# Varying a nanobody against shufflon protein B

The target, shufflon protein B from Enterobacteriaceae: MKCQSGRWQKVGEGDVQVVSVTAEAWRFPSATAWCPAGKKVTGGGANCFTPGGSIWLVHSTPAGDNGWVATCDTTQNKYASIIVHALCR

The starting nanobody (VHH): QWQLVESGGGLVQAGGSLRLSCTASGFTFRIFRMGWYRQTAGNEREWVAFISSRGNPEYADSVKGRFTISRDNAKNTVYLQMNSLKPEDTAVYYCAAVVLKGYSFETYWGQGTPVTVSS

Structure prediction before any mutation:
Amino acid sequence: MKCQSGRWQKVGEGDVQVVSVTAEAWRFPSATAWCPAGKKVTGGGANCFTPGGSIWLVHSTPAGDNGWVATCDTTQNKYASIIVHALCR
Amino acid sequence: QWQLVESGGGLVQAGGSLRLSCTASGFTFRIFRMGWYRQTAGNEREWVAFISSRGNPEYADSVKGRFTISRDNAKNTVYLQMNSLKPEDTAVYYCAAVVLKGYSFETYWGQGTPVTVSS
Repeated sequence: MKCQSGRWQKVGEGDVQVVSVTAEAWRFPSATAWCPAGKKVTGGGANCFTPGGSIWLVHSTPAGDNGWVATCDTTQNKYASIIVHALCR
Repeated sequence: QWQLVESGGGLVQAGGSLRLSCTASGFTFRIFRMGWYRQTAGNEREWVAFISSRGNPEYADSVKGRFTISRDNAKNTVYLQMNSLKPEDTAVYYCAAVVLKGYSFETYWGQGTPVTVSS
């Protein structure tokens, strides 16, 4: 994460950096947001979208100690999107 | 600021065709996912068709093979070509844009354009 140029980069409040990843799928969009090298995941979340109405977040957990993985389910054969956020320190 | 304006609705006989248009106002149409929904009185809006920013279409089973969604990013416009129309296609048709704003997907809606298919 930290650069050899001597420049420090800070994202978010304190030393937390938010990493976000999107994915699309039929019924079960899923993605993993990975923290940059040298950082650990301290939290996470996801947002789900489907054009066809209702959608549920069915899986949202740390991926090891350096990422966040989540899955949405439309419960019907509908196209859907997810954005996954990992809070990295 | 986004604005979505639908046009092309009207009255058509069963078996006929209509082409709906939806023009977006804003800065970056090409990165948004676009769709069409329809609504009859007393029912929730029903998804009809969806097109990704890359132009990949998806359709509800009830319209597959009869309707075609397309987009023209140069004109900030999404189209719905509706062929072989049936009386059950009668509805108000809504354009929708799906945007990622902050950390969440948000859906913006047009005002709707009515379509009536007579037998």

The site lay mostly on the target's strands. It mixed nonpolar and aromatic residues (V18, F49, Y79, I83) with polar ones (T22, E24, N47, S81, H85), bordered by loop residues such as P51, G52 and K78. Nothing was measured at the bench: all structures and outcomes were computed.

Numbering is sequential along each chain and follows no antibody scheme. From here on, residues belong to the binder unless assigned to the target. Each trial was compared with the incumbent, the best design up to that point.

## CDR2 and the CDR3 stretch from 103 to 105

Trial 1. With F50V+Y103N, predicted association with the target seemed to deteriorate. Each mutation removed an aromatic ring, one from CDR2 and one from CDR3. Neither the start nor the variant could be placed reliably on the target, so no contacts explained the loss.

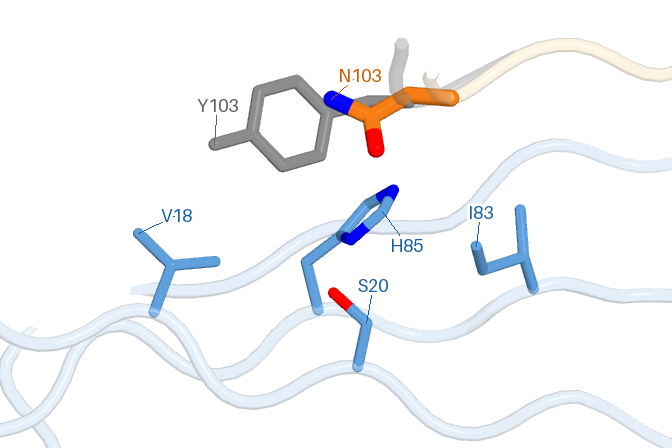
Y103N with target V18, S20, I83 and H85, showing the old side chain in gray, the new in orange and target residues in blue. In every panel, a dashed line is a polar contact in that particular model; the text goes by what most predictions agree on, which may be fewer bonds.

Trial 2. E58K+S104E appeared to impair modelled binding. It reversed a charge in CDR2 and added an acid to CDR3. With both poses uncertain, neither charge could be tied to a partner.

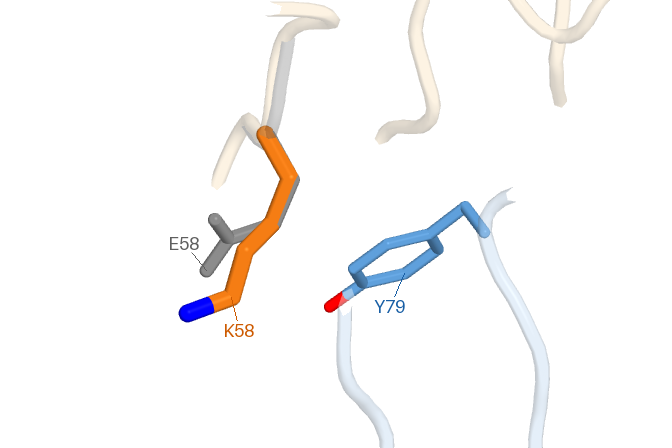
E58K with target Y79, the old binder superimposed on the new pose.

Trial 3. Introduced into the starting binder, F50M+F105L was a predicted setback. Both positions stayed hydrophobic but lost their flat rings. Shape may have mattered, though there was no dependable pose to check.

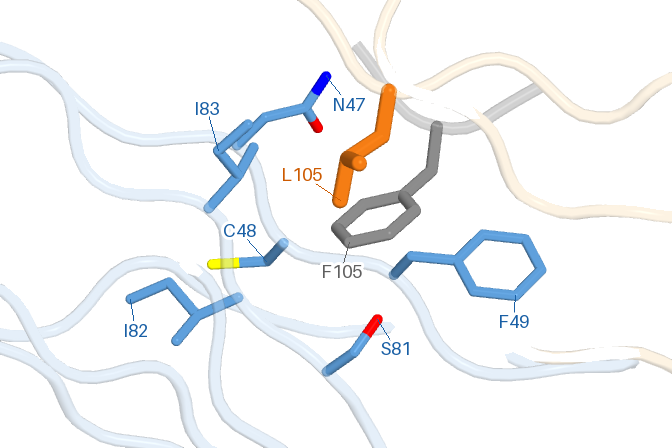
F105L with target N47, C48, F49, S81, I82 and I83.

Trial 4. Following Y103R+S104G, the target was expected to be bound less well than by the incumbent. CDR3 gained a positive charge and a more flexible backbone, and its placement remained unresolved.

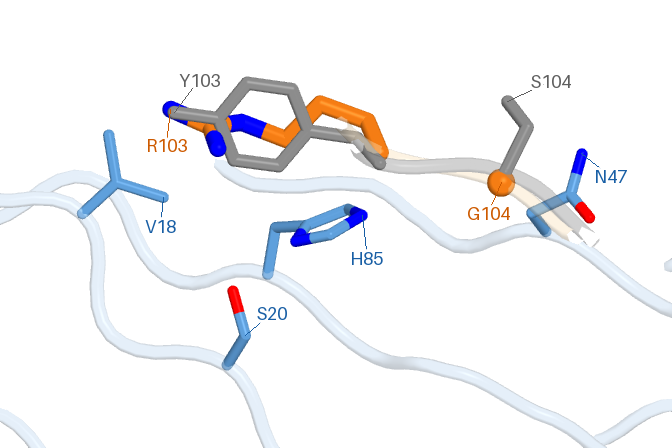
Y103R+S104G with target V18, S20, N47 and H85.

Trial 5. With E58Y+Y103Q, computed association seemed to weaken. A ring replaced the CDR2 acid and an amide replaced the CDR3 ring, again without trustworthy contacts. The start remained the incumbent.

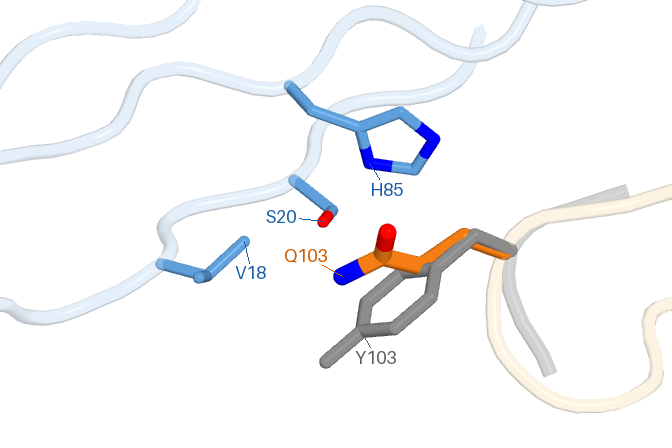
Y103Q with target V18, S20 and H85.

Trial 6. E58N+S104R appeared to improve predicted binding and was carried forward. A credible pose emerged, with N58 against target W26 and the long R104 side chain against target N47. Shedding a charge beside an aromatic residue may have helped, as may arginine's reach, but the trial did not separate them.

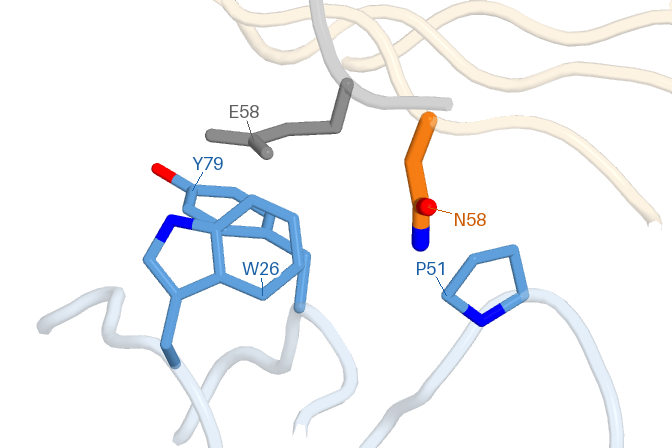
E58N with target W26, P51 and Y79.

## The surface around target F49 and H85

Trial 7. V98L+Y103E was a large setback for predicted binding. In the incumbent's CDR3, V98 touched target F49, while Y103 rested on target V18 and H85 and made a backbone hydrogen bond to the latter. The variant had no reliable pose. Glutamate plausibly covered that partly nonpolar patch poorly, though the larger leucine could also have interfered.

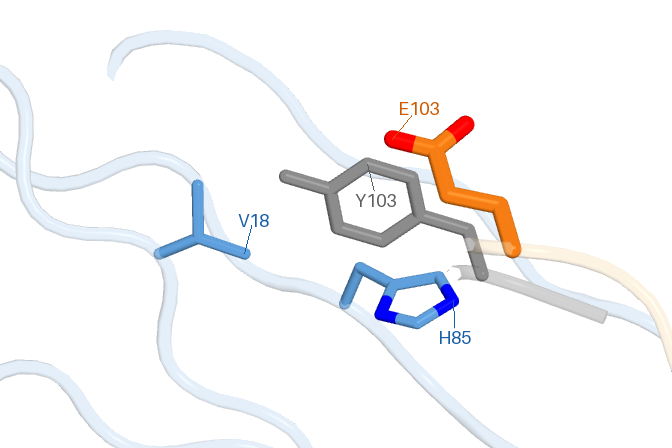
Y103E with target V18 and H85.

Trial 8. Following F50Y+Y103V, binding was expected to be worse than the incumbent's. F50 had sat against target F49 and P51, but the variant's position was uncertain. Valine may have been too short to span target V18 and H85, while the effect of the added hydroxyl at 50 was not isolated.

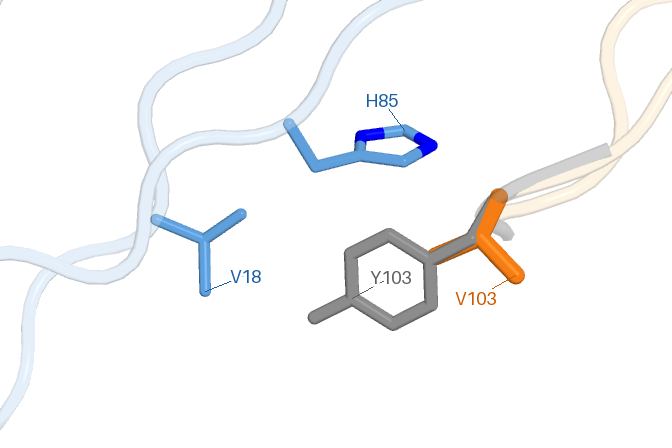
Y103V with target V18 and H85.

Trial 9. With F50V+R54Y, modelled association deteriorated sharply, and the pose became doubtful. R54, in CDR2, had made no consistent target contact. Suspicion therefore fell on losing the ring that met target F49 and P51, although the new tyrosine could have contributed.

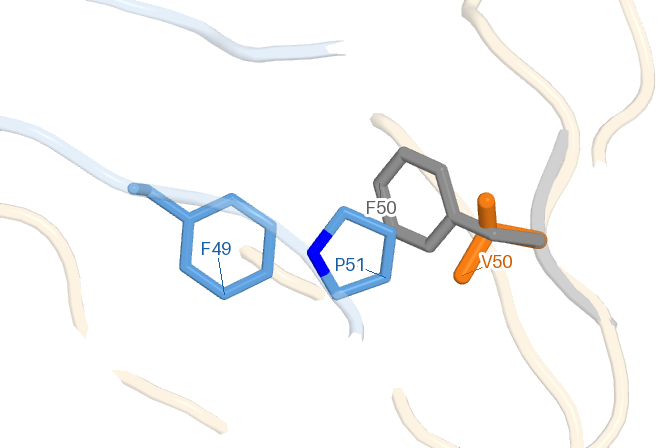
F50V with target F49 and P51, the variant superimposed on the earlier pose.

Trial 10. R54P+F105T appeared to impair predicted binding severely. F105 had nestled among target N47, F49, S81, I82 and I83, its backbone hydrogen-bonded to target N47. The variant could not be placed with confidence. Threonine probably filled too little of that space, and proline may also have strained CDR2.

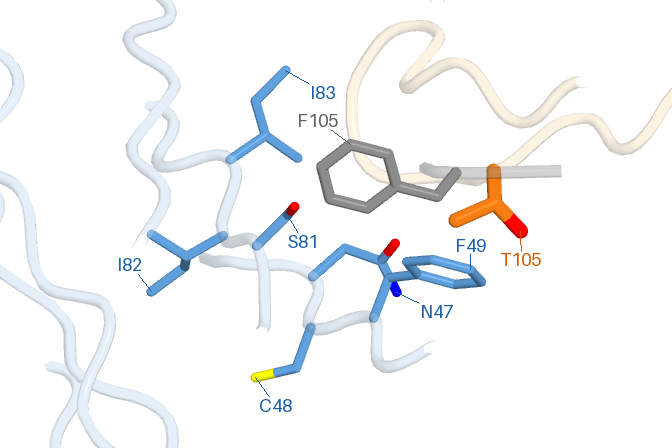
F105T with target N47, C48, F49, S81, I82 and I83, overlaid on the earlier pose.

## Target E24, Y79 and the neighbouring strands

Trial 11. Introduced into the incumbent, F50Y+N56W was a predicted improvement and was kept. Y50 retained the contacts with target F49 and P51. In CDR2, N56 had only grazed target Y79, whereas W56 packed against it, a plausible benefit of its broad ring. Framework W47 and CDR2 N58 also reached target K78, and S53 gained a hydrogen bond to target E24.

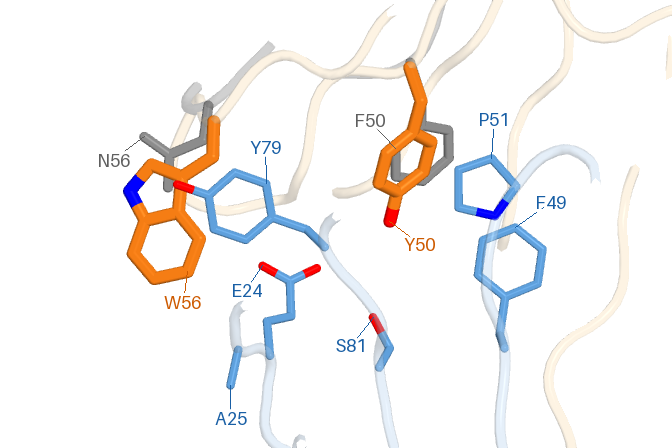
F50Y+N56W with target E24, A25, F49, P51, Y79 and S81.

Trial 12. Following R54H+F105S, the target was expected to be bound far less well. R54 had merely brushed target E24, but F105 had bridged target N47–F49 and S81–I83. No convincing pose remained. As with threonine, a small polar residue at 105 was the likelier cause.

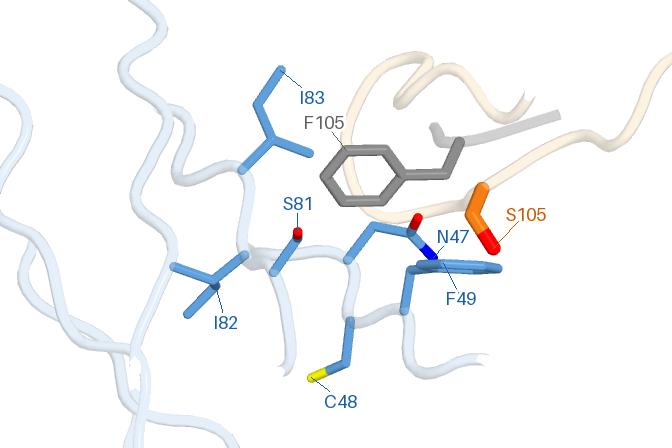
F105S with target N47, C48, F49, S81, I82 and I83, overlaid on the earlier pose.

Trial 13. With R33W+Y50F, computed association improved greatly, giving a new incumbent. In CDR1, R33 had formed a salt bridge with target E24 and a hydrogen bond to target S81. W33 gave up the bridge, kept a bond to target S81 and packed against target F49, P51, Y79 and A80. The restored F50 touched target P51, and F32 gained target T22.

Burying a large ring that could still donate a hydrogen bond may have outweighed the losses, which included W47's contact with target K78 and S53's bond to target E24. Removing the hydroxyl at 50 could have shared the credit.

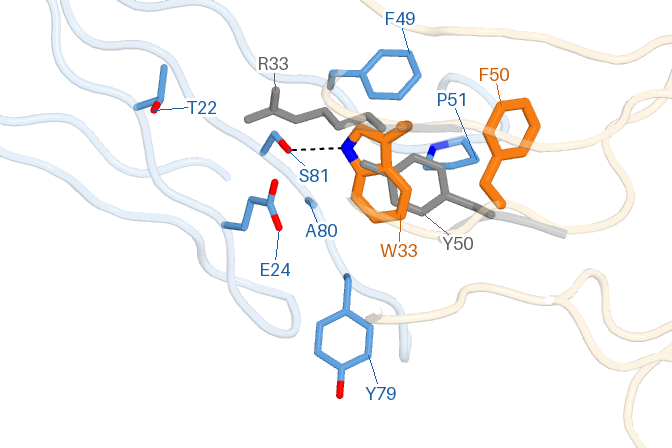
R33W+Y50F with target T22, E24, F49, P51, Y79, A80 and S81.

Trial 14. F32T+V98F appeared to impair modelled binding heavily. T32 lost hold of target T22, while F98 kept target F49 and added target P51. W33 switched its hydrogen bond from target S81 to target E24, W47 left target P51, and R104 left target N47. The extra bulk at 98 may have crowded an already occupied patch.

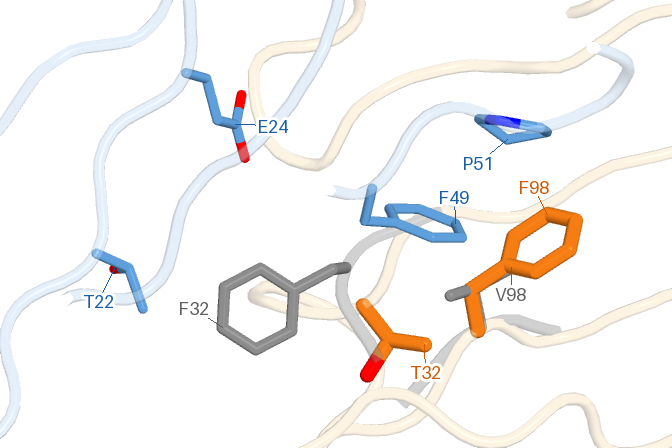
F32T+V98F with target T22, E24, F49 and P51.

Trial 15. W56F+F105Y was a major predicted setback. F56 preserved the packing against target E24 and Y79. Y105 kept the old ring's neighbours and gained a hydrogen bond to the backbone of target I82, but lost its own backbone bond to target N47. R104 also left that residue, although W47 regained target K78. Accommodating the hydroxyl may have displaced CDR3, but the smaller ring at 56 could not be excluded.

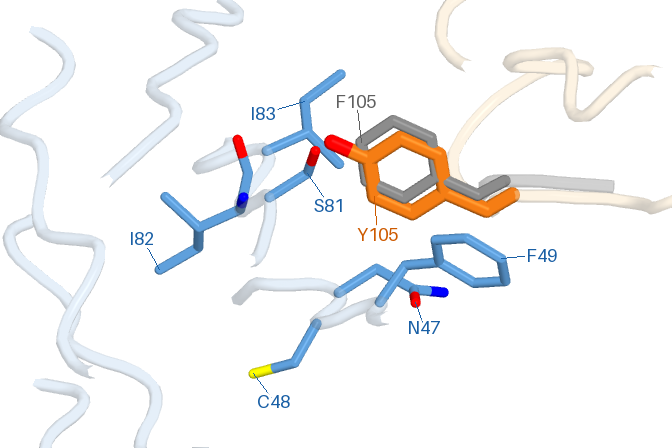
F105Y with target N47, C48, F49, S81, I82 and I83.

Trial 16. Following W33R+Y103L, binding was expected to fall far below the incumbent's. R33 recovered the salt bridge to target E24 and hydrogen-bonded to target Y79 and S81, but no longer covered target F49, P51 or A80. L103 held target H85 and lost target V18. Nearby, F50 and S52 replaced W56 against target Y79, while F32 and N58 lost target T22 and K78, respectively. The polar gains apparently did not repay the lost packing.

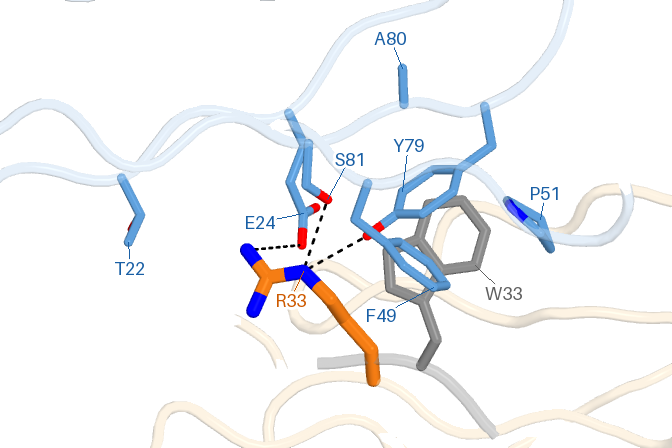
W33R with target T22, E24, F49, P51, Y79, A80 and S81.

Trial 17. With W33Y+R54N, predicted association deteriorated steeply. Y33 hydrogen-bonded to target E24 and S81 and still met target F49 and P51, but missed target Y79 and A80. N54 lost only a marginal contact with target E24, suggesting that tyrosine's smaller coverage mattered more.

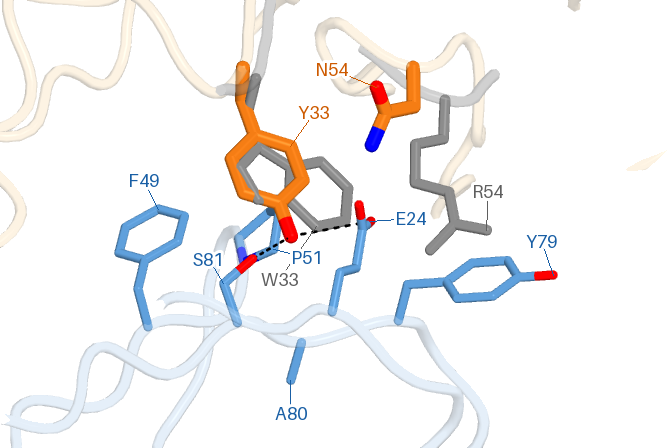
W33Y+R54N with target E24, F49, P51, Y79, A80 and S81.

Trial 18. W56N+L100I appeared to improve computed binding and was retained. W56 had packed against target E24 and Y79; N56 hydrogen-bonded to the former and still lay against the latter. In CDR3, I100 touched target I83 just as leucine had, and framework W47 regained target K78.

An amide may have suited the target's acid once R33 no longer paired with it. However, both swaps between asparagine and tryptophan at 56 came with another mutation, so neither residue was shown to be preferable alone.

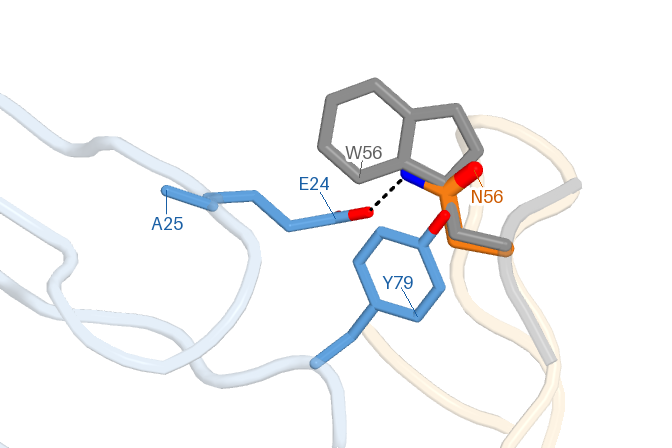
W56N with target E24, A25 and Y79.

## The whole interface

The best design came from trial 18 and was predicted to bind far better than the start. It carried R33W+E58N+L100I+S104R, with positions 50 and 56 back at their starting residues.

Its sequence: QWQLVESGGGLVQAGGSLRLSCTASGFTFRIFWMGWYRQTAGNEREWVAFISSRGNPNYADSVKGRFTISRDNAKNTVYLQMNSLKPEDTAVYYCAAVVIKGYRFETYWGQGTPVTVSS

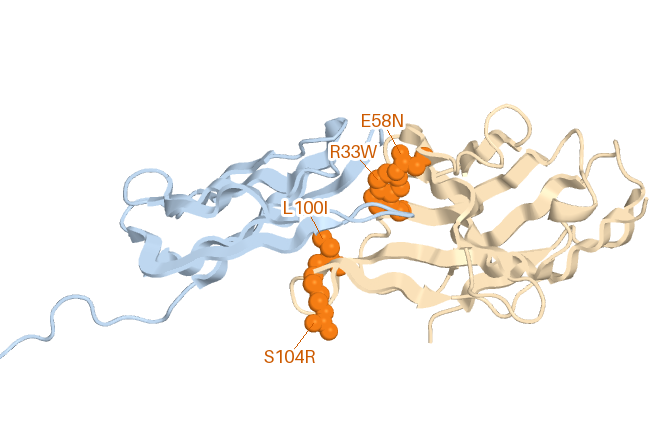
The final complex, with the target pale blue, the binder pale orange and side chains differing from the start as orange spheres.

The predictions favored closely fitting aromatics: tryptophan at 33 spanning target F49, P51, Y79 and A80, phenylalanine at 105 between the strands bearing target N47 and I83, and tyrosine at 103 over target V18 and H85. Backbone hydrogen bonds from 103 and 105 secured CDR3. Rings at 32, 47 and 50 and branched aliphatics at 98 and 100 completed the packing. Around these, the preferred design used asparagines at 56 and 58 near target E24, K78 and Y79, and arginine at 104 against target N47.

Because mutations came in pairs, individual preferences remained inferences. The predictions argued against replacing W33 or Y103, shrinking or hydroxylating F105, removing the rings at 32 or 50, and enlarging V98. At 33, they favored broad packing with a hydrogen bond to target S81 over a salt bridge to target E24.